Biochemist: Which surface does this minibinder cover on its target, a GNAT family acetyltransferase from Hyphomicrobiales?

Structural biologist: An exposed strand and the neighboring helix, which mixes hydrophobic and charged side chains. All structures and binding effects here are computed, with none tested experimentally.

Biochemist: The target sequence is: MQATIQLVRDPGSHERSAIAASLIEFNASRIGRPTEDKLLVLTVTEPETGNIIGGLWGSTIHDHLHVDLLVVPEALRHGGIGRRLMTLAEQEAIDRGCRGAWLTTHSFQARGFYERLGYEAFGIMDDFPPGHSFIFLRKRFETAGDLAS

The starting binder, our first template, is: KIYITIVLGGYRFSFEIDDDDDDDDDDEKLEVAILFLKYAREAIKNGDEPGLRRTVSQYNRLMRQ

This is the structural model for those sequences.
């Protein structure tokens, strides 16, 4: 059997889907169940216009919440909206059976905000971009069983 | 005024957040939303569509949405 390795100059969804298909099956066979990837999306809306002006975009996979985007307009950042978005997302993830959450943030963003919510850094990539860090943060959820043990 | 919304089972669960320093009232709305989402999720898990509709109706009436 002979295989060819190629650099695809203009990749699209076809290449990604083909690459992912056997990995999804392999992962399911190793884990013993299908991987369930479910979106978790919160919107912040301005009712007069109907515009979405911020929110939280994430997903639950492997019993963990991944928060991809958290956006609160600058004018609203000191009113606790970000905390409420994270609290609702975390509780929804807990109710889905998640054990924890993780996210990334740049050093010039709100690392302290996440740390006040109980997140801790577990990885840092320096100079990403140059002169700044990219920070990996995680939080373990407490459950009734965990607290009793 | 602004609203936070989550969609569960095809239904919207929204609550108003007032952008002032009175966080206690907004935290009460958050706690109510969390509670009703728990009931809605139980109804979905059990295939209890009438229970889900009752939960959504009660939520909307309580939150005046």
């Amino acid at each position: 059997m002979q295989a060819t390795i190629q650099l695809v100059r203009d990749p699209g969804s076809h290449e990604r889907s083909a690459i992912a298909a056997s990995l999804i099956e392999f992962n399911a066979s190793r884990i013993g169940r299908p991987t369930e990837d479910k979106l978790l999306v919160l919107t912040v809306t301005e009712p007069e216009t109907g515009n979405i002006i911020g929110g939280l975009w994430g997903s639950t996979i492997h019993d963990h919440l991944h928060v991809d985007l958290l956006v609160v307009p600058e004018a609203l950042r000191h009113g606790g909206i970000g905390r409420r978005l994270m609290t609702l997302a975390e509780q929804e993830a807990i109710d889905r059976g998640c054990r924890g959450a993780w996210l990334t943030t740049h050093s010039f963003q709100a690392r302290g905000f996440y740390e006040r919510l109980g997140y801790e850094a577990f990885g840092i990539m320096d100079d990403f971009p140059p002169g700044h860090s990219f920070i990996f943060l995680r939080k373990r959820f407490e459950t009734a069983g965990d607290l009793a043990s | 005024k602004i609203y936070i919304t989550i969609v569960l089972g095809g239904y919207r669960f929204s609550f108003e957040i007032d952008d002032d320093d009175d966080d206690d009232d907004d935290d009460e709305k958050l706690e109510v939303a969390i509670l009703f989402l728990k009931y809605a999720r139980e109804a979905i898990k059990n295939g209890d569509e009438p229970g889900l509709r009752r939960t959504v109706s009660q939520y909307n009436r309580l939150m005046r949405q």

What is your call on the binder replacement I6T: keep, cut, or indifferent?

Structural biologist: Cut; predicted binding worsens. Ile6, on the binder's first strand, rests against target Leu42 and Glu92. With threonine there is no reliable docking, perhaps because it is smaller and more polar.

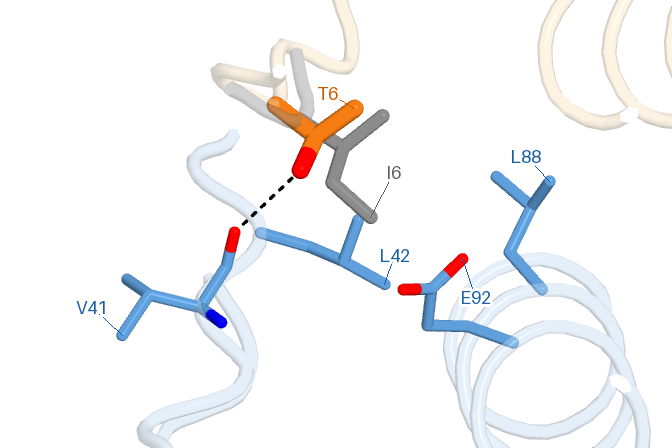
I6T near target Leu42 and Glu92, with the old side chain gray, the new one orange and target residues blue. The close-ups each come from a single predicted structure, whose polar contacts are dashed; the discussion ignores those that don't recur across predictions.

Biochemist: Does the variant with I4V and D27Y outperform the template?

Structural biologist: No, it is predicted to underperform badly. Binder Ile4 meets target Leu85, while Asp27, in the binder's first helix, forms salt bridges with target Arg83 and Arg84. The variant's placement is uncertain, and either lost bulk or lost charge could be responsible.

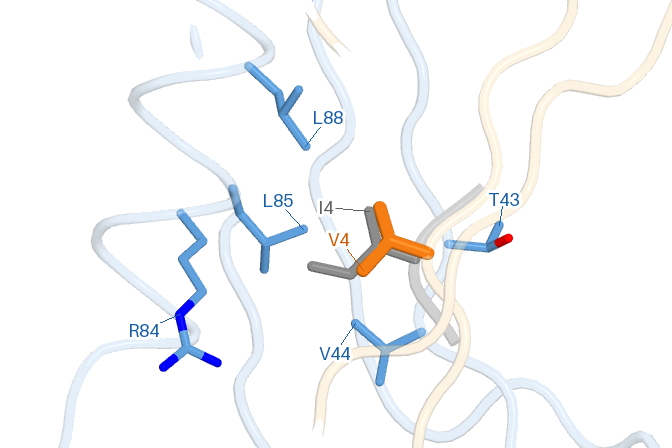
I4V near target Val44, Leu85 and Leu88.

Biochemist: Do D19A and L37V make the binder stickier?

Structural biologist: No, about equally sticky in the model, so the template stays. Binder loop residue Asp19 lies against target Leu76, which alanine only grazes. On the helix, Leu37 skims target Leu88 and valine skims Glu92. New contacts, binder Ile6 with target Leu88 and binder Ile17 with target Arg84, may compensate.

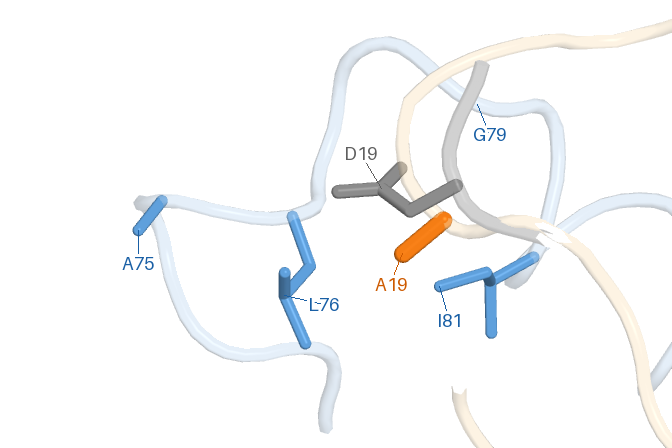
D19A near target Leu76, Gly79 and Ile81.

Biochemist: Keep or cut R41L?

Structural biologist: Cut; predicted binding worsens sharply. Arg41, on the binder helix, pairs with target Glu92 and Asp95. Leucine gives no dependable complex, plausibly because it offers these acids neither charge nor hydrogen bonds.

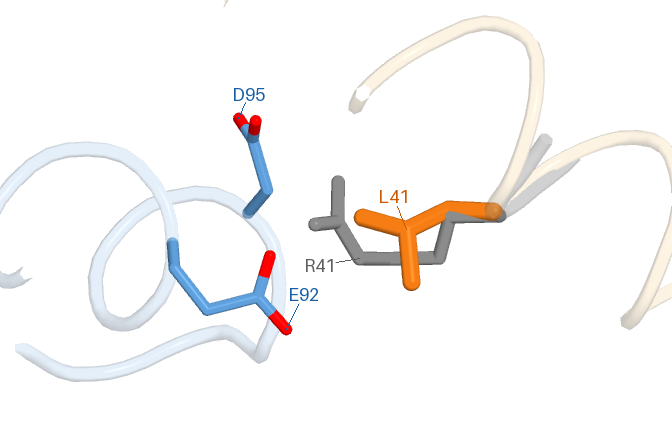
R41L, laid onto the template's pose, near target Glu92 and Asp95.

Biochemist: Is it correct that T5Y outperforms the template?

Structural biologist: Incorrect; it is expected to do far worse. Binder Thr5 joins target Thr43 through backbone hydrogen bonding. Tyrosine could in principle do likewise, so that contact doesn't explain why the docking becomes uncertain.

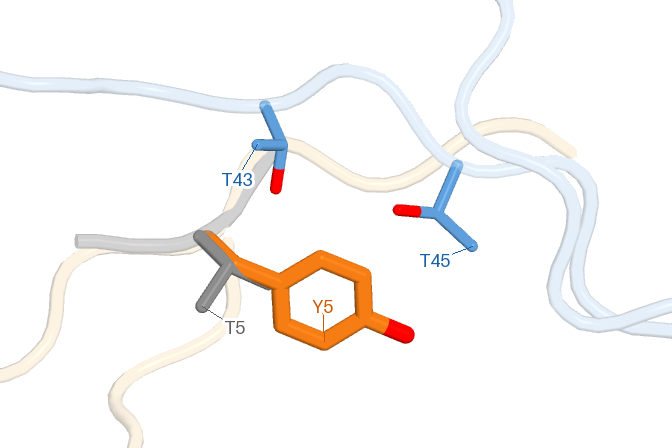
T5Y near target Thr43 and Thr45.

Biochemist: Is the binder stickier with R41Q?

Structural biologist: No, much less sticky by prediction, with no trustworthy placement. Glutamine gives up the salt bridges to target Glu92 and Asp95, and polarity alone appears insufficient to replace them.

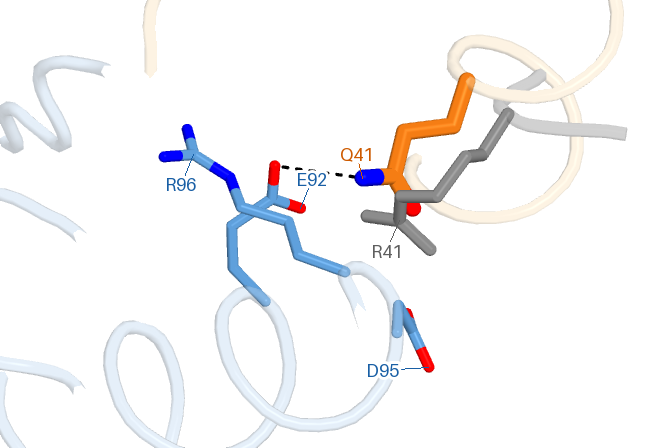
R41Q near target Glu92, Asp95 and Arg96.

Biochemist: Your call on D26E with L30Y?

Structural biologist: Cut; modeled binding is far worse. On the binder helix, Asp26 pairs with target Arg84, and Leu30 nestles against target Arg84, Thr87 and Leu88. The variant finds no convincing fit. Tyrosine might crowd that spot, but the replacements can't be judged separately.

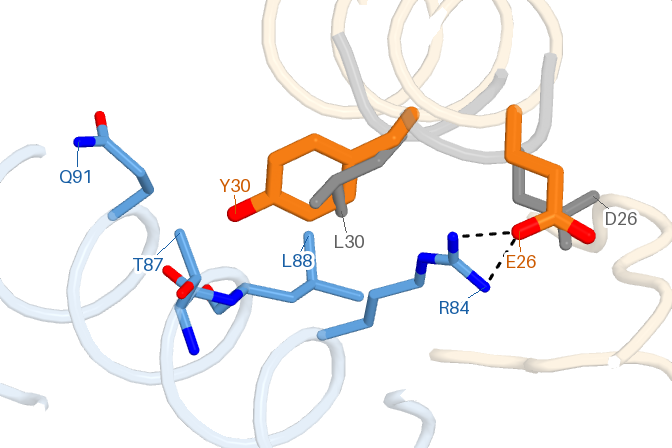
L30Y and D26E near target Arg84, Thr87, Leu88 and Gln91.

Biochemist: Does K1W beat the template?

Structural biologist: No, it is predicted to underperform. The binder's terminal Lys1 brushes target Thr45, Glu46 and Pro47, whereas tryptophan brushes only Pro47. The large ring seems to find little to bury itself against.

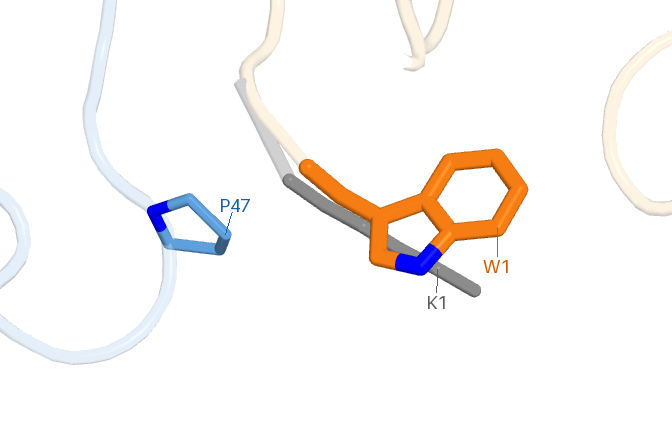
K1W near target Pro47.

Biochemist: Does D26Q make it stickier?

Structural biologist: No, less sticky in the model. Glutamine still touches target Arg84 but loses the salt bridge. That probably costs more than is gained by binder Arg41 settling against target Glu92.

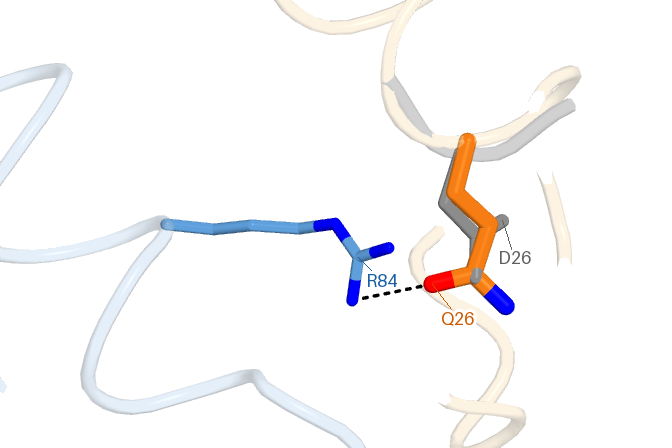
D26Q near target Arg84.

Biochemist: Keep or cut I2M?

Structural biologist: Cut; expected binding worsens. Ile2, on the binder's first strand, fits among target Val44, Leu76 and Ile81. Methionine leaves the docking in doubt, suggesting that this hydrophobic patch prefers a compact, branched side chain.

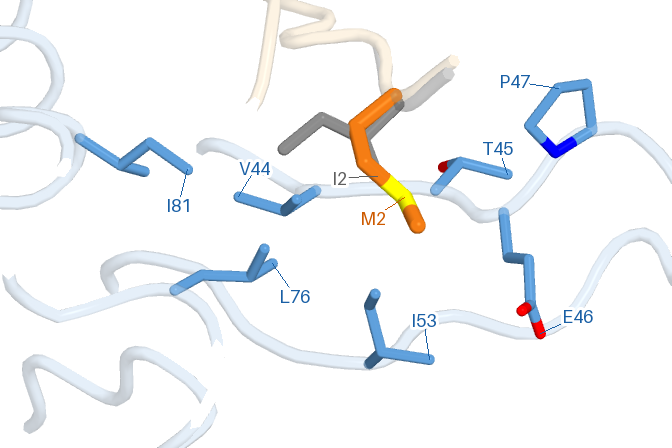
I2M near target Val44, Leu76 and Ile81.

Biochemist: Would you say K1R outperforms the template?

Structural biologist: No, predicted performance is on par, and the template stands. Arginine makes firmer contact than lysine with target Pro47 and adds a salt bridge to target Glu48. An ion pair at a chain end may be too exposed to add much.

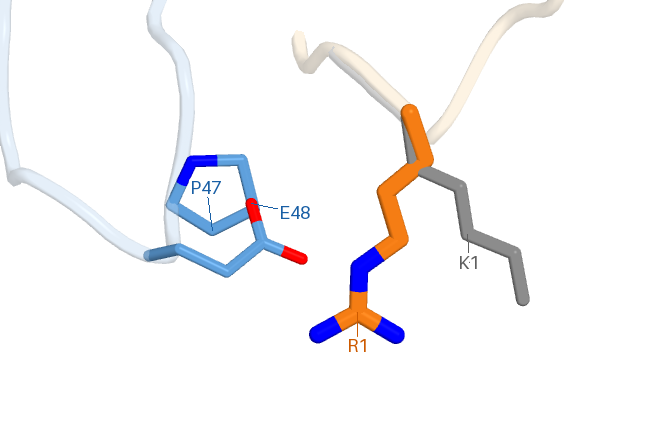
K1R near target Pro47 and Glu48.

Biochemist: Does R41H make the binder stickier?

Structural biologist: Yes, stickier by prediction, and it becomes the template. Histidine trades arginine's salt bridges for a hydrogen bond to target Glu92, lying against both Glu92 and Asp95, while binder Lys38 now pairs with Asp95. Binder Asp19 loses contact with target Leu76, and binder Asp23 and Asp26 loosen on target Arg84. The ring may combine shape and hydrogen bonding in a way leucine and glutamine cannot.

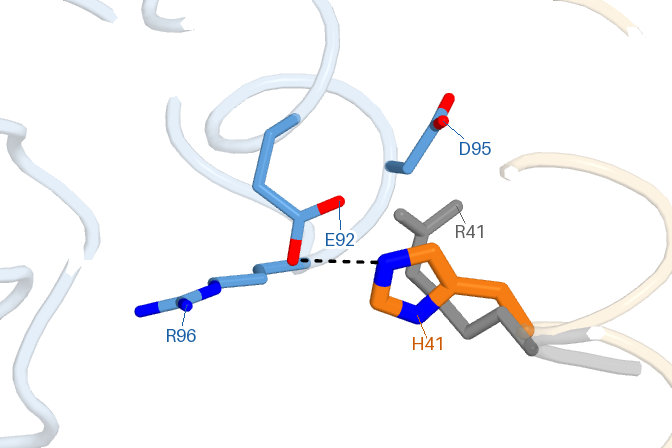
R41H near target Glu92, Asp95 and Arg96.

Biochemist: What is the call on K1S with Y3R?

Structural biologist: Keep both as the new template; predicted binding improves. Binder Lys1 now rests on target Pro47, which serine only skims. Arg3 preserves tyrosine's backbone bonding to target Thr45 and its contact with Pro47. Binder Glu16 also reaches Pro47, Asp19 and Asp23 regain their target contacts, and Ile17 leaves target Ile81. Neither replacement can take the credit alone.

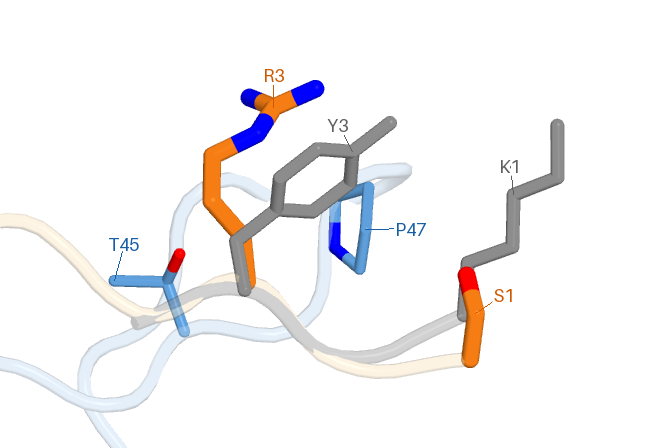
Y3R and K1S near target Thr45 and Pro47.

Biochemist: Is it correct that D26A outperforms this template?

Structural biologist: Correct, as modeled, so it is carried forward. By now binder Asp26 hardly reaches target Arg84, whereas alanine sits against it, though binder Asp19 slips off target Leu76. Unlike in the glutamine variant, there is no salt bridge here to lose. Alanine also favors helices and may ease repulsion among the binder's clustered aspartates.

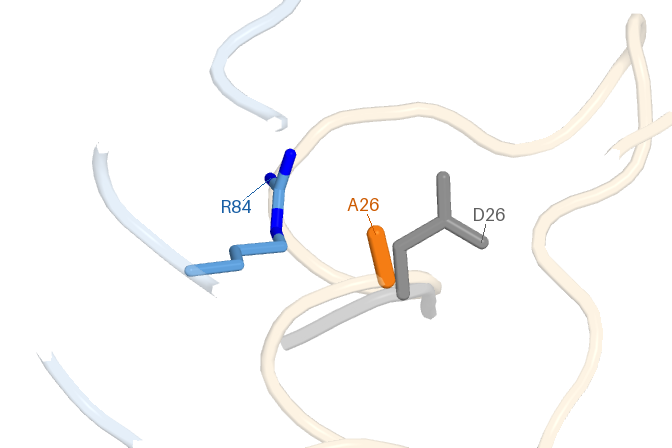
D26A near target Arg84.

Biochemist: Is it stickier with D27G?

Structural biologist: No, predicted to be far less sticky, with no reliable docking. Glycine removes the carboxylate that pairs with target Arg83 and Arg84, and may also weaken the binder helix.

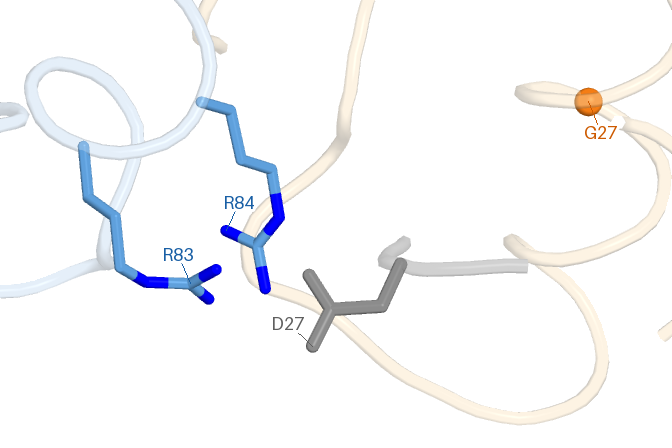
D27G, laid onto the template's pose, near target Arg83 and Arg84.

Biochemist: Keep or cut I2W with I34N?

Structural biologist: Cut; computed binding falls steeply. Binder Ile2 contacts target Val44 and Ile81, and Ile34, on the helix, contacts target Gln91. The variant cannot be placed with confidence. Tryptophan may be too bulky or asparagine too polar.

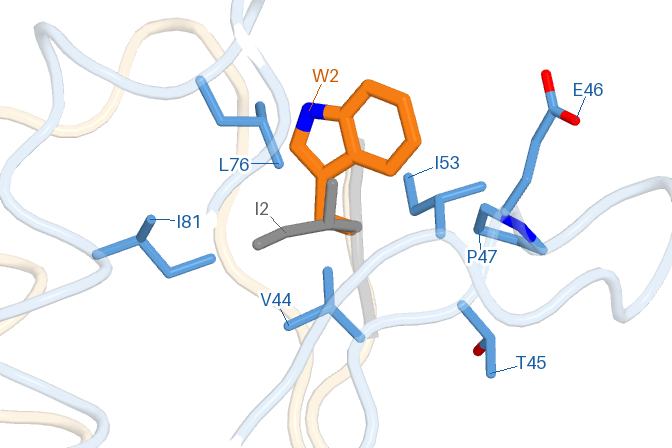
I2W near target Val44, Leu76 and Ile81.

Biochemist: Do D23E and D27K together outperform the template?

Structural biologist: No, they are predicted to fall far short, and the complex is uncertain. Binder Asp23 holds target Arg84 by a salt bridge and a backbone hydrogen bond. Glutamate keeps that charge, but Lys27 puts a positive one where aspartate pairs with target Arg83 and Arg84. Repulsion is plausible, although this variant doesn't isolate it.

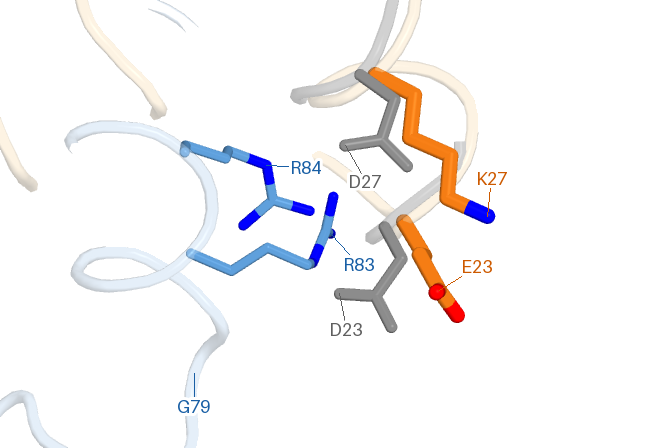
D27K and D23E, laid onto the template's pose, near target Arg83 and Arg84.

Biochemist: Does L8Y make the binder stickier?

Structural biologist: No, much less sticky in the prediction, with no settled placement. Leu8, on the binder's first strand, only grazes target Glu92, so the contacts don't explain the loss.

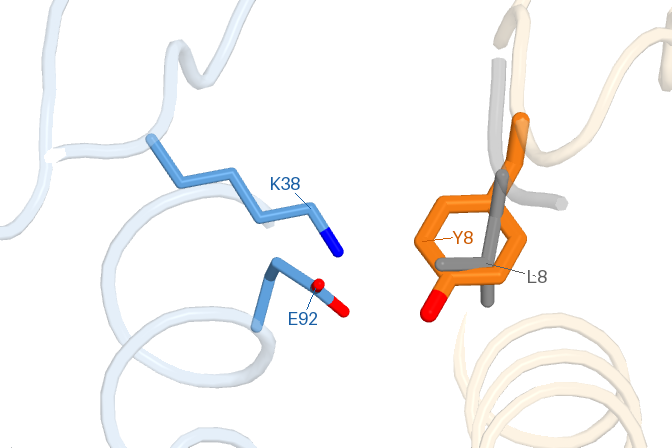
L8Y near target Lys38 and Glu92.

Biochemist: Which design comes out best overall?

Structural biologist: The one carrying K1S, Y3R, D26A and R41H. It is predicted to bind far better than the start, with a confidently modeled interface.

Its sequence is: SIRITIVLGGYRFSFEIDDDDDDDDADEKLEVAILFLKYAHEAIKNGDEPGLRRTVSQYNRLMRQ

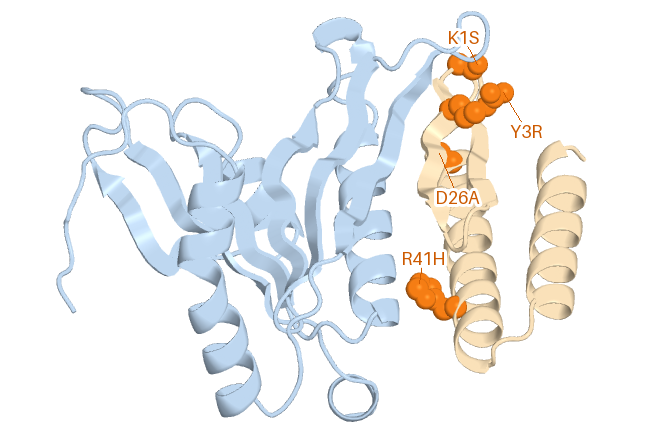
The final complex, with the target pale blue, the binder pale orange and side chains that differ from the start as orange spheres.

Biochemist: So what does this target want from a binder?

Structural biologist: The predictions favor a strand whose Arg3 and Thr5 pair with the backbone of target Thr45 and Thr43. Isoleucines at binder positions 2, 4 and 6 cover target Val44, Ile81, Leu85 and Leu42.

Along the binder helix, they favor acids at 23 and 27 facing target Arg83 and Arg84, with a small alanine at 26. Hydrophobic Leu30 and Ile34 cover target Leu88 and Gln91, and His41 and Lys38 meet target Glu92 and Asp95.

They disfavor losing the acid at binder position 27, leucine or glutamine at 41, methionine at 2, threonine at 6, and large aromatics at 1, 5 or 8.